# Interface edits in an antibody Fv modelled against HUA2

The starting design, an antibody Fv, had no reliably predicted position on its target, ENHANCER OF AG-4 protein 2 (HUA2) from Arabidopsis thaliana. All structures and effects on binding were computational judgements, drawn from a structure prediction model's assessment of the interface rather than from measurement.

Target sequence, possibly a single domain: EAAISRDAFEGMLETLSRTRESIGRATRLAIDCAKYGLASEVVELLIRKLESESHFHRKVDLFFLVDSITQHSHSQKGIAGASYVPTVQAALPRLLGAAAPPGTGASDNRRKCLKVLKLWLERKVFPESLLRRYIDDIRASG

Starting design: VH: QVQLVESGGGLVKPGGSLRLSCAASGFTFSSYYMSWIRQAPGKGLEWVSYISSSGSDIYYADSVKGRFTISRDNAKSSLYLQMNSLRAEDTAVYYCARESLTDEYNPWSGYFDYWGQGTLVTVSS VL: DIQMTQSPSSLSASVGDRVTITCQASQDISNYLNWYQQKPGKAPKLLIYDASNLKTGVPSRFSGSGSGTDFTFTISGLQPEDIATYYCQQYDNLPLTFGGGTKVEIK

In silico complex, binder last:
């Protein structure tokens, strides 16, 4: 069960696209993994995929998946899926560093990640002071 | 077929209150973000408020914050706007609108693909 | 707030004419811009989402383009039923904001 869910999620990441259907399926698989206590493993996999990804548009696809998982977990408070919020919060420096790097090639990445951070701020997904710091850091790096 | 029908508009004096309703049919109401959008006579469109599919995320335009309350009842497929402390500048046709997300995933809002016919609120002495 | 400046505020054109409406955002909104049509006495109707994507069922004479701050909406051959006011709308940030509208009339 756990190994099947993790393997399905890994396979989904290889074919992930920026469509609602693709991100929705991957999100559902991630929530299933969390039911078996694998949230930290899923987030570490996402970090490694982001860090190893060479195409900027693919980094956005992966970060949008992080957003989907995070917002789903946030809305599911008190359930196994809710474990992603604290896990993603702890991973934000690595996730943002990979998804929104400095440099002229990643200006779209930084813009899209900023919009996600602003949305998380408005929806109170993470502490306000934390989100404002990351927003400021990304703005300063561009 | 998607249908949104607003009701509850009317004439009210400044400082008064009014409750708008929007009855939804033809789609799974509980899966969609919903908004109220208003249009003063002879003027353009102004977004008022939205509410997430579960009701957990609610946002208001500054012009109505603290006076208006958006709510929904997913079991009744209904959207509501409680309007208190009404002012002359709140005079408008009020539309409920369904937010459809684009085929491309993005984490924020999408577009308003279906609108009701509107209900007129007139705030006048 | 993101201000949307729409031009012109009104126009008159003949049946068959190409009509162009512009919308300028006060800051970069990527492609997060929609276009609506509102016929007199009716509710708005979505025509174009994400700057350039035509909603299913909307005639192909309608089109949109642009990204960033400058956007264009075009009717390639104006028809009598296109008499309406057209609005752009950004959804990049809250509050959601609309342009001031462009009233299109037939000469």
């Amino acid at each position: 069960e756990a190994a099947i869910s993790r393997d399905a999620f890994e396979g989904m990441l290889e074919t992930l696209s920026r469509t609602r259907e693709s991100i929705g399926r991957a999100t559902r698989l991630a929530i299933d993994c969390a039911k078996y206590g694998l949230a930290s493993e899923v987030v570490e996999l996402l970090i490694r995929k982001l860090e190893s990804e060479s195409h900027f548009h693919r980094k956005v696809d992966l970060f949008f998946l992080v957003d989907s998982i995070t917002q789903h977990s946030h809305s599911q408070k008190g359930i196994a899926g809710a474990s992603y919020v604290p896990t993603v919060q702890a991973a934000l420096p690595r996730l943002l560093g990979a998804a929104a790097p400095p440099g002229t090639g990643a200006s779209d990445n930084r813009r899209k990640c900023l919009k996600v951070l602003k949305l998380w701020l408005e929806r109170k997904v993470f502490p306000e002071s934390l989100l404002r710091r990351y927003i400021d850091d990304i703005r300063a790096s561009g | 077929q998607v249908q949104l029908v607003e009701s509850g508009g009317g004439l009210v004096k400044p400082g008064g209150s009014l409750r708008l309703s929007c009855a939804a049919s033809g789609f799974t109401f509980s899966s969609y973000y919903m908004s109220w959008i208003r249009q003063a006579p002879g003027k353009g469109l102004e977004w008022v408020s939205y509410i997430s599919s579960s009701g957990s995320d609610i946002y208001y335009a500054d012009s109505v914050k603290g006076r208006f309350t958006i709510s929904r009842d997913n079991a009744k497929s209904s959207l509501y706007l409680q309007m208190n402390s009404l002012r002359a500048e709140d005079t408008a046709v009020y539309y409920c609108a369904r937010e459809s997300l684009t085929d491309e995933y993005n984490p924020w809002s999408g577009y308003f693909d279906y609108w009701g016919q509107g209900t007129l609120v007139t705030v006048s002495s | 707030d993101i201000q949307m400046t729409q031009s012109p505020s009104s126009l008159s054109a003949s049946v068959g004419d190409r009509v162009t409406i512009t919308c300028q955002a006060s800051q970069d909104i990527s492609n997060y811009l929609n276009w609506y049509q509102q016929k007199p006495g009716k509710a708005p109707k979505l025509l174009i989402y994400d700057a350039s994507n035509l909603k299913t069922g909307v005639p192909s004479r309608f089109s949109g383009s642009g990204s960033g701050t400058d956007f264009t909406f075009t009717i390639s051959g104006l028809q009598p039923e296109d008499i309406a006011t057209y609005y752009c709308q950004q959804y990049d940030n809250l509050p959601l904001t609309f342009g001031g509208g462009t009233k299109v009339e037939i000469k």

The prefixes H: and L: mark the binder's heavy and light chains, and unprefixed residues belong to the target. Numbering is sequential along each chain. Each mutant was built on and compared with the reference, the best design up to that point.

## Mutant 1

H:p.Ser31Asp, H:p.Asp57Thr and H:p.Asp103Ser altered one residue in each heavy-chain binding loop (CDR). None of the original residues had assignable contacts. The combination was predicted to be neutral, faring as poorly as the start. The Fv's placement stayed uncertain, and the edits were dropped.

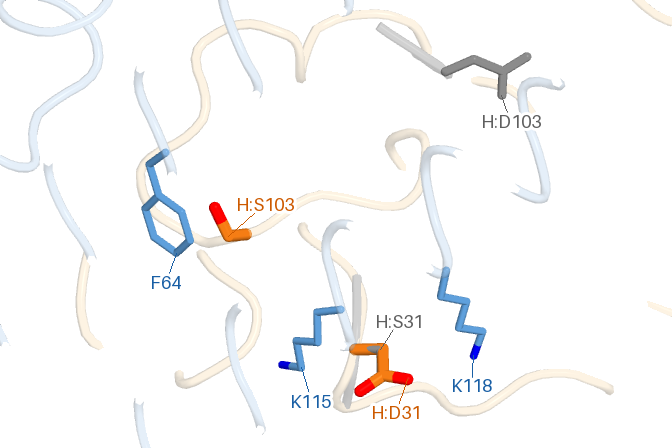
H:p.Asp103Ser and H:p.Ser31Asp are shown with old side chains in gray, new ones in orange and target Phe64, Lys115 and Lys118 in blue. The close-ups each come from a single predicted structure, whose polar contacts are dashed; the text goes by what most predictions agree on, which may be fewer bonds.

## Mutant 2

H:p.Ser31Asp in CDR-H1 and H:p.Asp57Thr in CDR-H2 were tried as a pair, again replacing residues without defined partners. The prediction was as poor as before. No dependable pose emerged, so the starting design remained the reference.

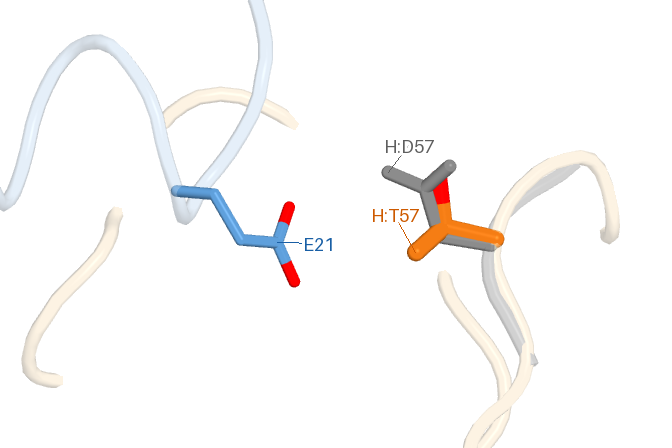
H:p.Asp57Thr is shown with target Glu21.

## Mutant 3

H:p.Asp57Tyr was combined with L:p.Ser30Glu in CDR-L1, where the serine likewise had no defined partner. The pair was predicted to be highly advantageous and became the reference.

The Fv now took a definite pose. H:Tyr57 hydrogen-bonded to His74 and lay against His74, Ser75 and Arg123, whereas L:Glu30 only grazed Arg111. Tyrosine offers a broad ring and a polar tip, which suit flat histidine and arginine groups. The contacts suggested that it mattered more, although neither edit was tested alone.

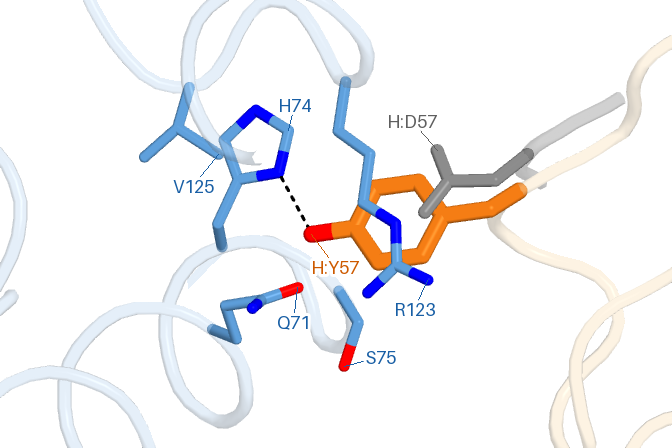
H:p.Asp57Tyr is shown with target Gln71, His74, Ser75, Arg123 and Val125.

## Mutant 4

H:p.Tyr57Asp and L:p.Glu30Ser removed the ring beside His74, Ser75 and Arg123 and the glutamate near Arg111. H:p.Ser31Asp changed a residue with no lasting contact. The set was predicted to be damaging and was discarded.

The Fv adopted another pose, with H:Asp57 against Thr19 and bonded to the Arg20 backbone, and L:Ser30 bonded to Gln76. These hydrogen bonds apparently did not make up for the arrangement around the tyrosine.

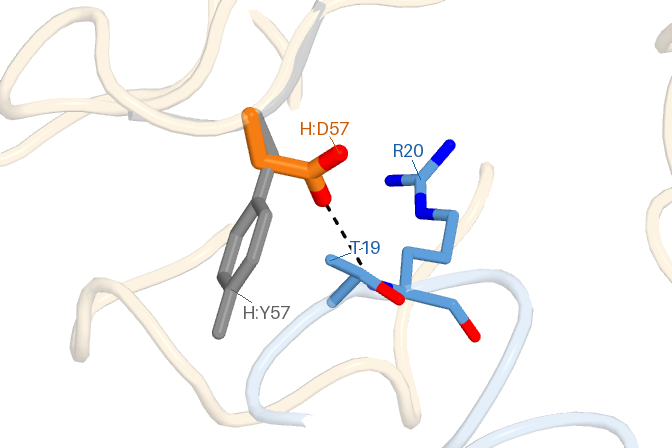
H:p.Tyr57Asp is shown with target Thr19 and Arg20.

## Mutant 5

H:p.Tyr57Thr replaced the same ring, while H:p.Ser31Asp and L:p.Asn31Asp added acids at positions without stable contacts. This mutant was predicted to be severely damaging, and the reference stood.

H:Thr57 reached only Arg123. H:Leu101 also left Arg20, although H:Pro107 met Val116. Threonine was probably too small to span the tyrosine's site, though the added acids may have contributed.

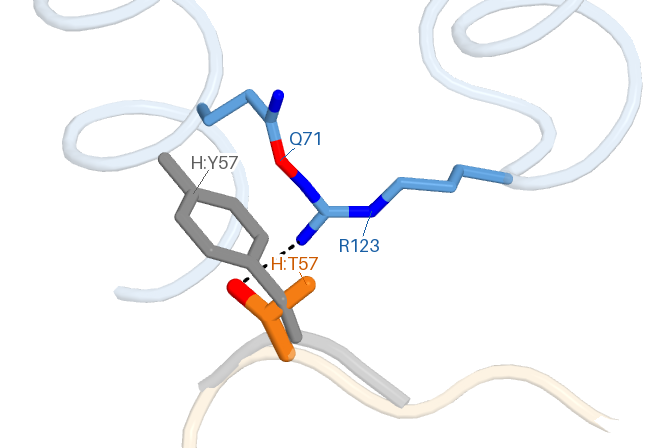
H:p.Tyr57Thr is shown with target Gln71 and Arg123.

## Mutant 6

H:p.Ser56Glu changed a CDR-H2 serine that rested on Ser75 and hydrogen-bonded to its backbone. It came with H:p.Ser31Asp, at a noncontacting position, and L:p.Glu30Ser, near Arg111. Together they were predicted to be strongly damaging and were not kept.

H:Glu56 scarcely reached Ser75, and neighbouring H:Tyr57 lost its packing there, while L:Ser30 still brushed Arg111. A long, charged side chain plausibly prevented the close approach that H:Ser56 had allowed.

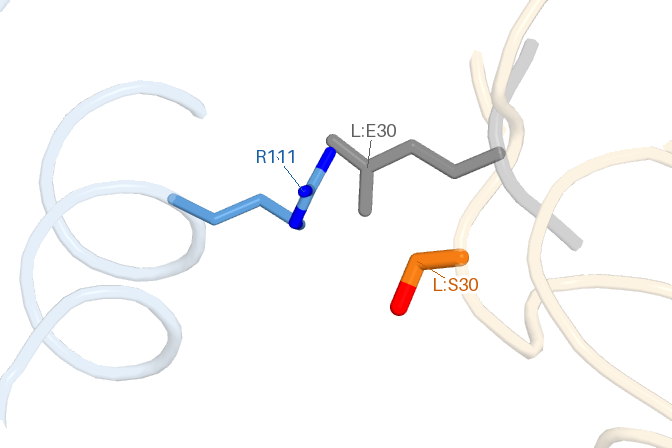
L:p.Glu30Ser is shown with target Arg111.

## Mutant 7

The edits were H:p.Asp103Arg in CDR-H3, L:p.Glu30Tyr in CDR-L1 and L:p.Leu94Arg in CDR-L3. The old residues had, respectively, shared a backbone hydrogen bond with Arg20, grazed Arg111 and leaned on Glu122. The trio was predicted to be advantageous and was carried forward.

H:Arg103 kept the backbone bond and added packing against Thr19. L:Tyr30 lay on Arg111 and hydrogen-bonded to Asp108. L:Arg94 formed a salt bridge with Glu122, despite the nearby positive charge of Arg123. New hydrogen bonds also joined H:Tyr50 to Glu122 and the L:Tyr91 backbone to Lys115. Giving Glu122 a charged partner probably helped, but all three edits added contacts.

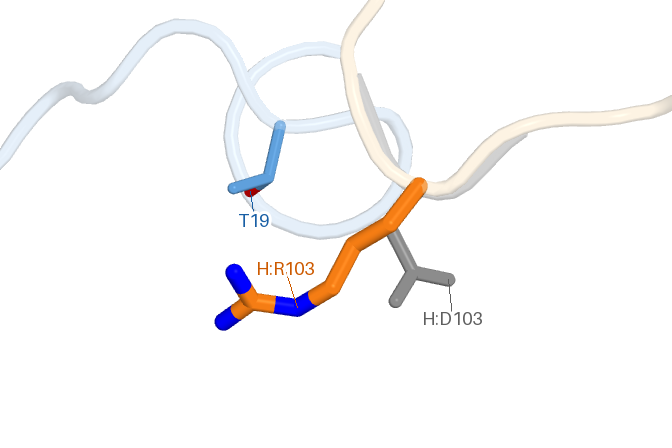
H:p.Asp103Arg is shown with target Thr19.

## Mutant 8

H:p.Tyr50Lys replaced a CDR-H2 hydrogen-bond partner of Glu122. H:p.Tyr105Phe altered a CDR-H3 residue nestled among Arg18, Arg20, Ile23, Phe64 and Ser68, with hydrogen bonds to Asp67 and the backbones of Arg18 and Ser68. The pair was predicted to be very damaging and was rejected.

H:Phe105 preserved the packing and the Arg18 backbone bond but, lacking a hydroxyl, lost the other two bonds. H:Lys50 found no stable partner, H:Tyr57 left His74, and H:Tyr59 left Glu122. Either tyrosine's polar contacts, or both, could have accounted for the decline.

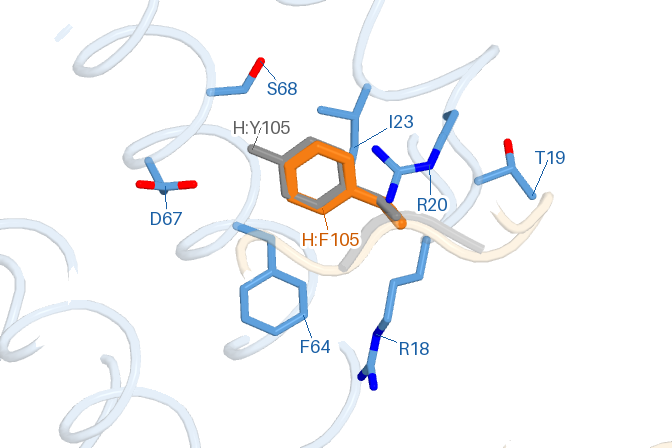
H:p.Tyr105Phe is shown with target Arg18, Thr19, Arg20, Ile23, Phe64, Asp67 and Ser68.

## Mutant 9

L:p.Tyr30Asp replaced the partner of Asp108 and Arg111, and L:p.Asn93Asp changed a CDR-L3 residue that skimmed Lys115 and Lys118. H:p.Ser31Asp and L:p.Leu96Phe affected residues without persistent contacts. Predicted to be advantageous as a group, all four entered the reference.

L:Asp30 and L:Asp93 formed salt bridges with Arg111 and Lys118, respectively, while the other two stayed disengaged. Matching this basic helical stretch with acids seemingly outweighed the losses, which included H:Tyr105 packing on Arg20 and the L:Tyr91 bond to Lys115.

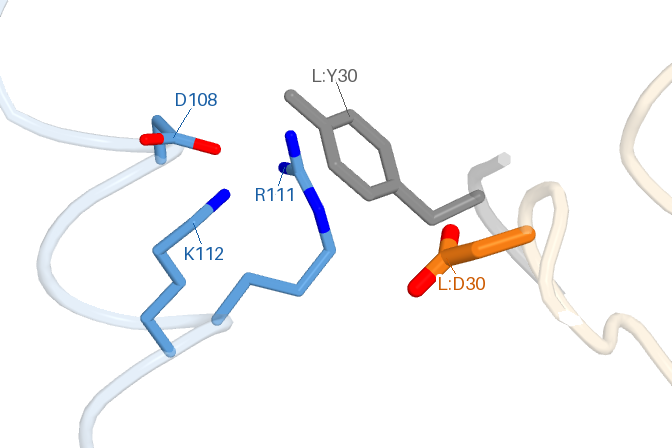
L:p.Tyr30Asp is shown with target Asp108, Arg111 and Lys112.

## Mutant 10

L:p.Asp92Glu lengthened a CDR-L3 acid that held Lys115 through a salt bridge and a backbone hydrogen bond. This single edit was predicted to be severely damaging, so aspartate stayed.

L:Glu92 retained both interactions and added packing on Lys115, while L:Asp30 gained a salt bridge with Lys112 and H:Pro107 met Val116. However, H:Tyr50 lost hydrogen bonds to Glu122 and Arg123, and H:Leu101 left Arg20. The local contacts did not explain the result; the extra methylene may have shifted the Fv at the heavy chain's expense.

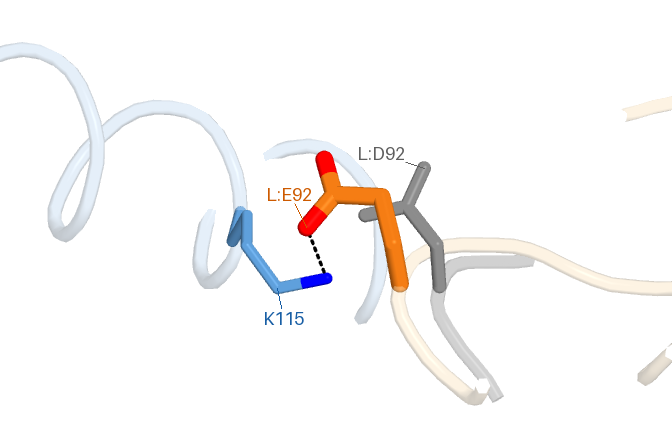
L:p.Asp92Glu is shown with target Lys115.

## Mutant 11

H:p.Thr102Val changed a CDR-H3 residue whose backbone bonded to Arg20, alongside H:p.Ser35His and L:p.Phe96Leu at noncontacting positions. The set was predicted to be probably damaging and was left behind.

H:Val102 kept the backbone bond, and neither of the other new residues engaged the target. H:Tyr105 gained packing on Arg18 and Arg20, but L:Asp93 lost its salt bridge with Lys118. That loss might have mattered, though its link to the edits was unclear.

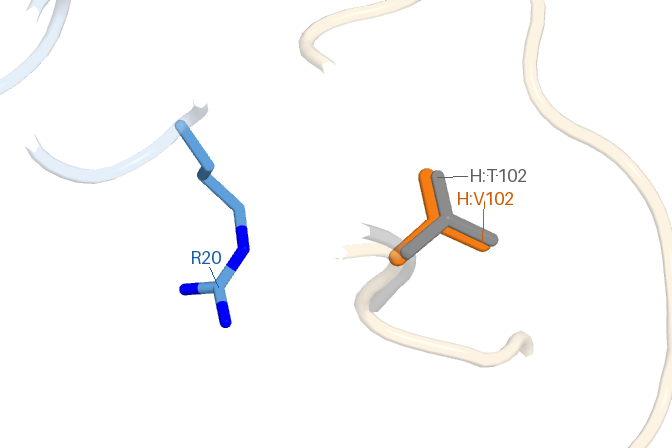
H:p.Thr102Val is shown with target Arg20.

## Mutant 12

H:p.Ser35His in CDR-H1 and H:p.Ser109Ala in CDR-H3 replaced serines without steady partners, and L:p.Asp30Tyr removed the acid paired with Arg111. The combination was predicted to be slightly advantageous and became the reference.

L:Tyr30 rested against Arg111, while H:His35 and H:Ala109 made no lasting contact. Arg111 thus appeared to accept either a ring or an acid. The contacts offered no clear reason for the small gain.

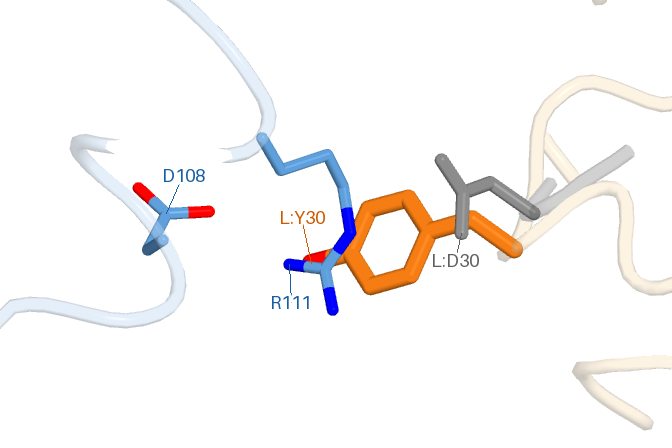
L:p.Asp30Tyr is shown with target Asp108 and Arg111.

## Mutant 13

L:p.Phe96Leu alone reverted a CDR-L3 residue with no stable target contact. It was predicted to be tolerated, with essentially no change, and the reference kept phenylalanine.

Leucine did not engage the target either. Since H:His35 had also been accommodated, H:p.Thr102Val became the likeliest, though unproven, source of the probable decline in mutant 11.

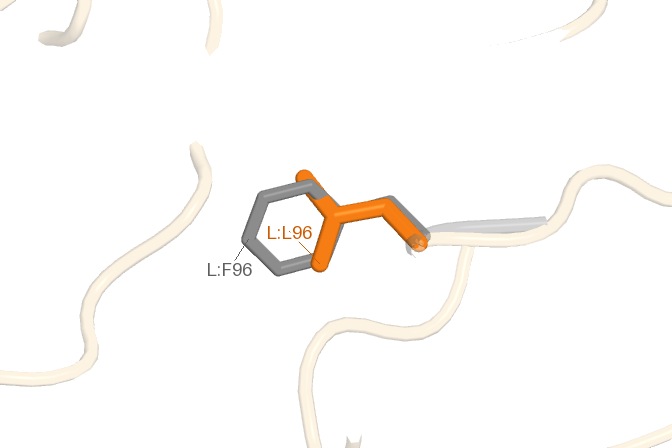
L:p.Phe96Leu is shown, with no target residue near enough to draw.

## Mutant 14

H:p.Tyr57Trp enlarged the ring contacting His74, Ser75 and Arg123. H:p.Arg103Asn shortened the residue that lay on Thr19 and paired with the Arg20 backbone. The edits were predicted to be highly damaging and were dropped.

H:Trp57 touched only Arg123, and H:Asn103 kept only the backbone bond. H:Ser56 lost Ser75 and H:Tyr50 lost its bond to Arg123, despite gains by H:Tyr59, H:Tyr105 and H:Pro107. The bulkier indole probably unsettled CDR-H2, although the lost Thr19 packing could also have counted.

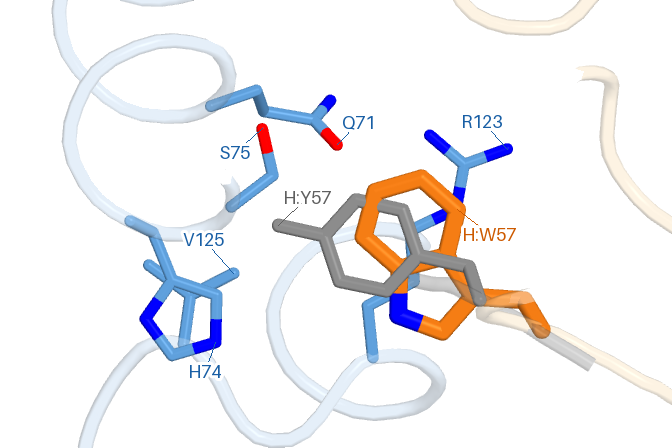
H:p.Tyr57Trp is shown with target Gln71, His74, Ser75, Arg123 and Val125.

## Mutant 15

H:p.Leu101Glu replaced a CDR-H3 leucine lying against Arg20, and L:p.Asp93Tyr replaced the salt-bridge partner of Lys118. This pair was predicted to be strongly damaging and was not adopted.

H:Glu101 stayed against Arg20 without forming a salt bridge. L:Tyr93 contacted Lys118, Leu119 and Glu122, hydrogen-bonding to Glu122 and the Lys118 backbone, and H:Tyr59 also bonded to Glu122. Yet H:Tyr33 and H:Tyr50 lost interactions with Arg123, and H:Ser56 lost its bond to Ser75. The new contacts apparently could not replace these and the Lys118 charge pair.

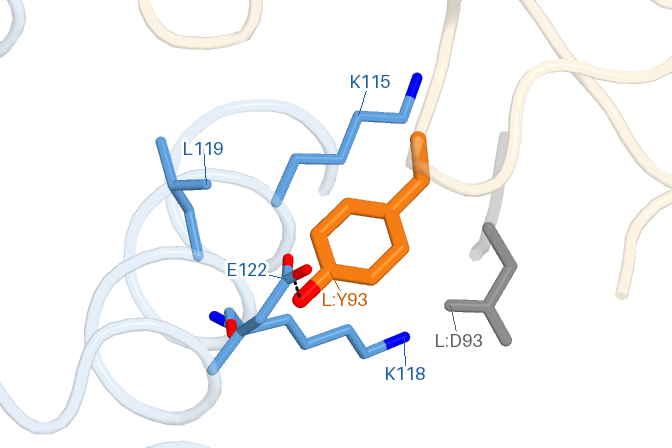
L:p.Asp93Tyr is shown with target Lys115, Lys118, Leu119 and Glu122.

## Final design

Mutant 12 was the best overall, with a confidently modelled interface and predicted binding far better than the start's. Its heavy chain carried H:p.Ser31Asp, H:p.Ser35His, H:p.Asp57Tyr, H:p.Asp103Arg and H:p.Ser109Ala. Its light chain carried L:p.Ser30Tyr, L:p.Asn93Asp, L:p.Leu94Arg and L:p.Leu96Phe.

Final sequence: VH: QVQLVESGGGLVKPGGSLRLSCAASGFTFSDYYMHWIRQAPGKGLEWVSYISSSGSYIYYADSVKGRFTISRDNAKSSLYLQMNSLRAEDTAVYYCARESLTREYNPWAGYFDYWGQGTLVTVSS VL: DIQMTQSPSSLSASVGDRVTITCQASQDIYNYLNWYQQKPGKAPKLLIYDASNLKTGVPSRFSGSGSGTDFTFTISGLQPEDIATYYCQQYDDRPFTFGGGTKVEIK

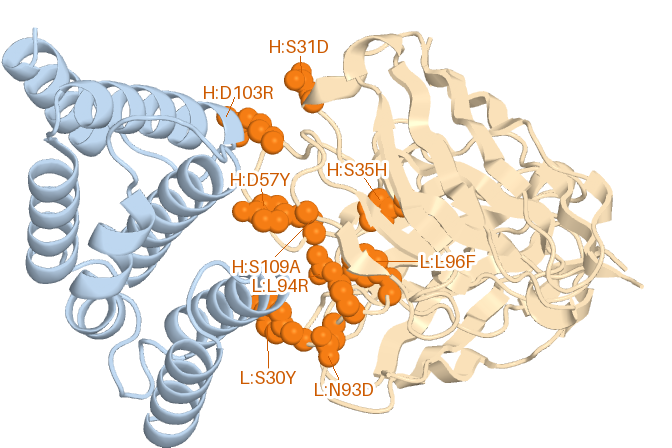
The final complex is shown with the target in pale blue, the binder in pale orange and side chains that differ from the start as orange spheres.

## What the target wants from a binder

Around His74, Ser75, Glu122 and Arg123, the predictions favored tyrosines that both pack and hydrogen-bond: H:Tyr33, H:Tyr50 and H:Tyr57, supported by a small H:Ser56.

In the favored pose, the CDR-H3 backbone paired with Arg18 and Arg20, and H:Glu104 formed a salt bridge with Arg18. H:Tyr105 set its ring against Ile23 and Phe64 while bonding to Asp67. H:Pro107 and H:Trp108, never varied, supplied nonpolar cover for Leu119, Phe64 and Val116.

For the light chain, the predictions favored matched charges: short acids at L:Asp92 and L:Asp93 for Lys115 and Lys118, and L:Arg94 for Glu122. Either tyrosine or aspartate served opposite Arg111.

The clearest edit to avoid was lengthening L:Asp92. On the evidence of combined edits, the predictions also disfavored replacing H:Tyr57 with smaller or bulkier residues, H:Ser56 with glutamate or H:Tyr50 with lysine, as well as removing the H:Tyr105 hydroxyl or giving up the Lys118 salt bridge.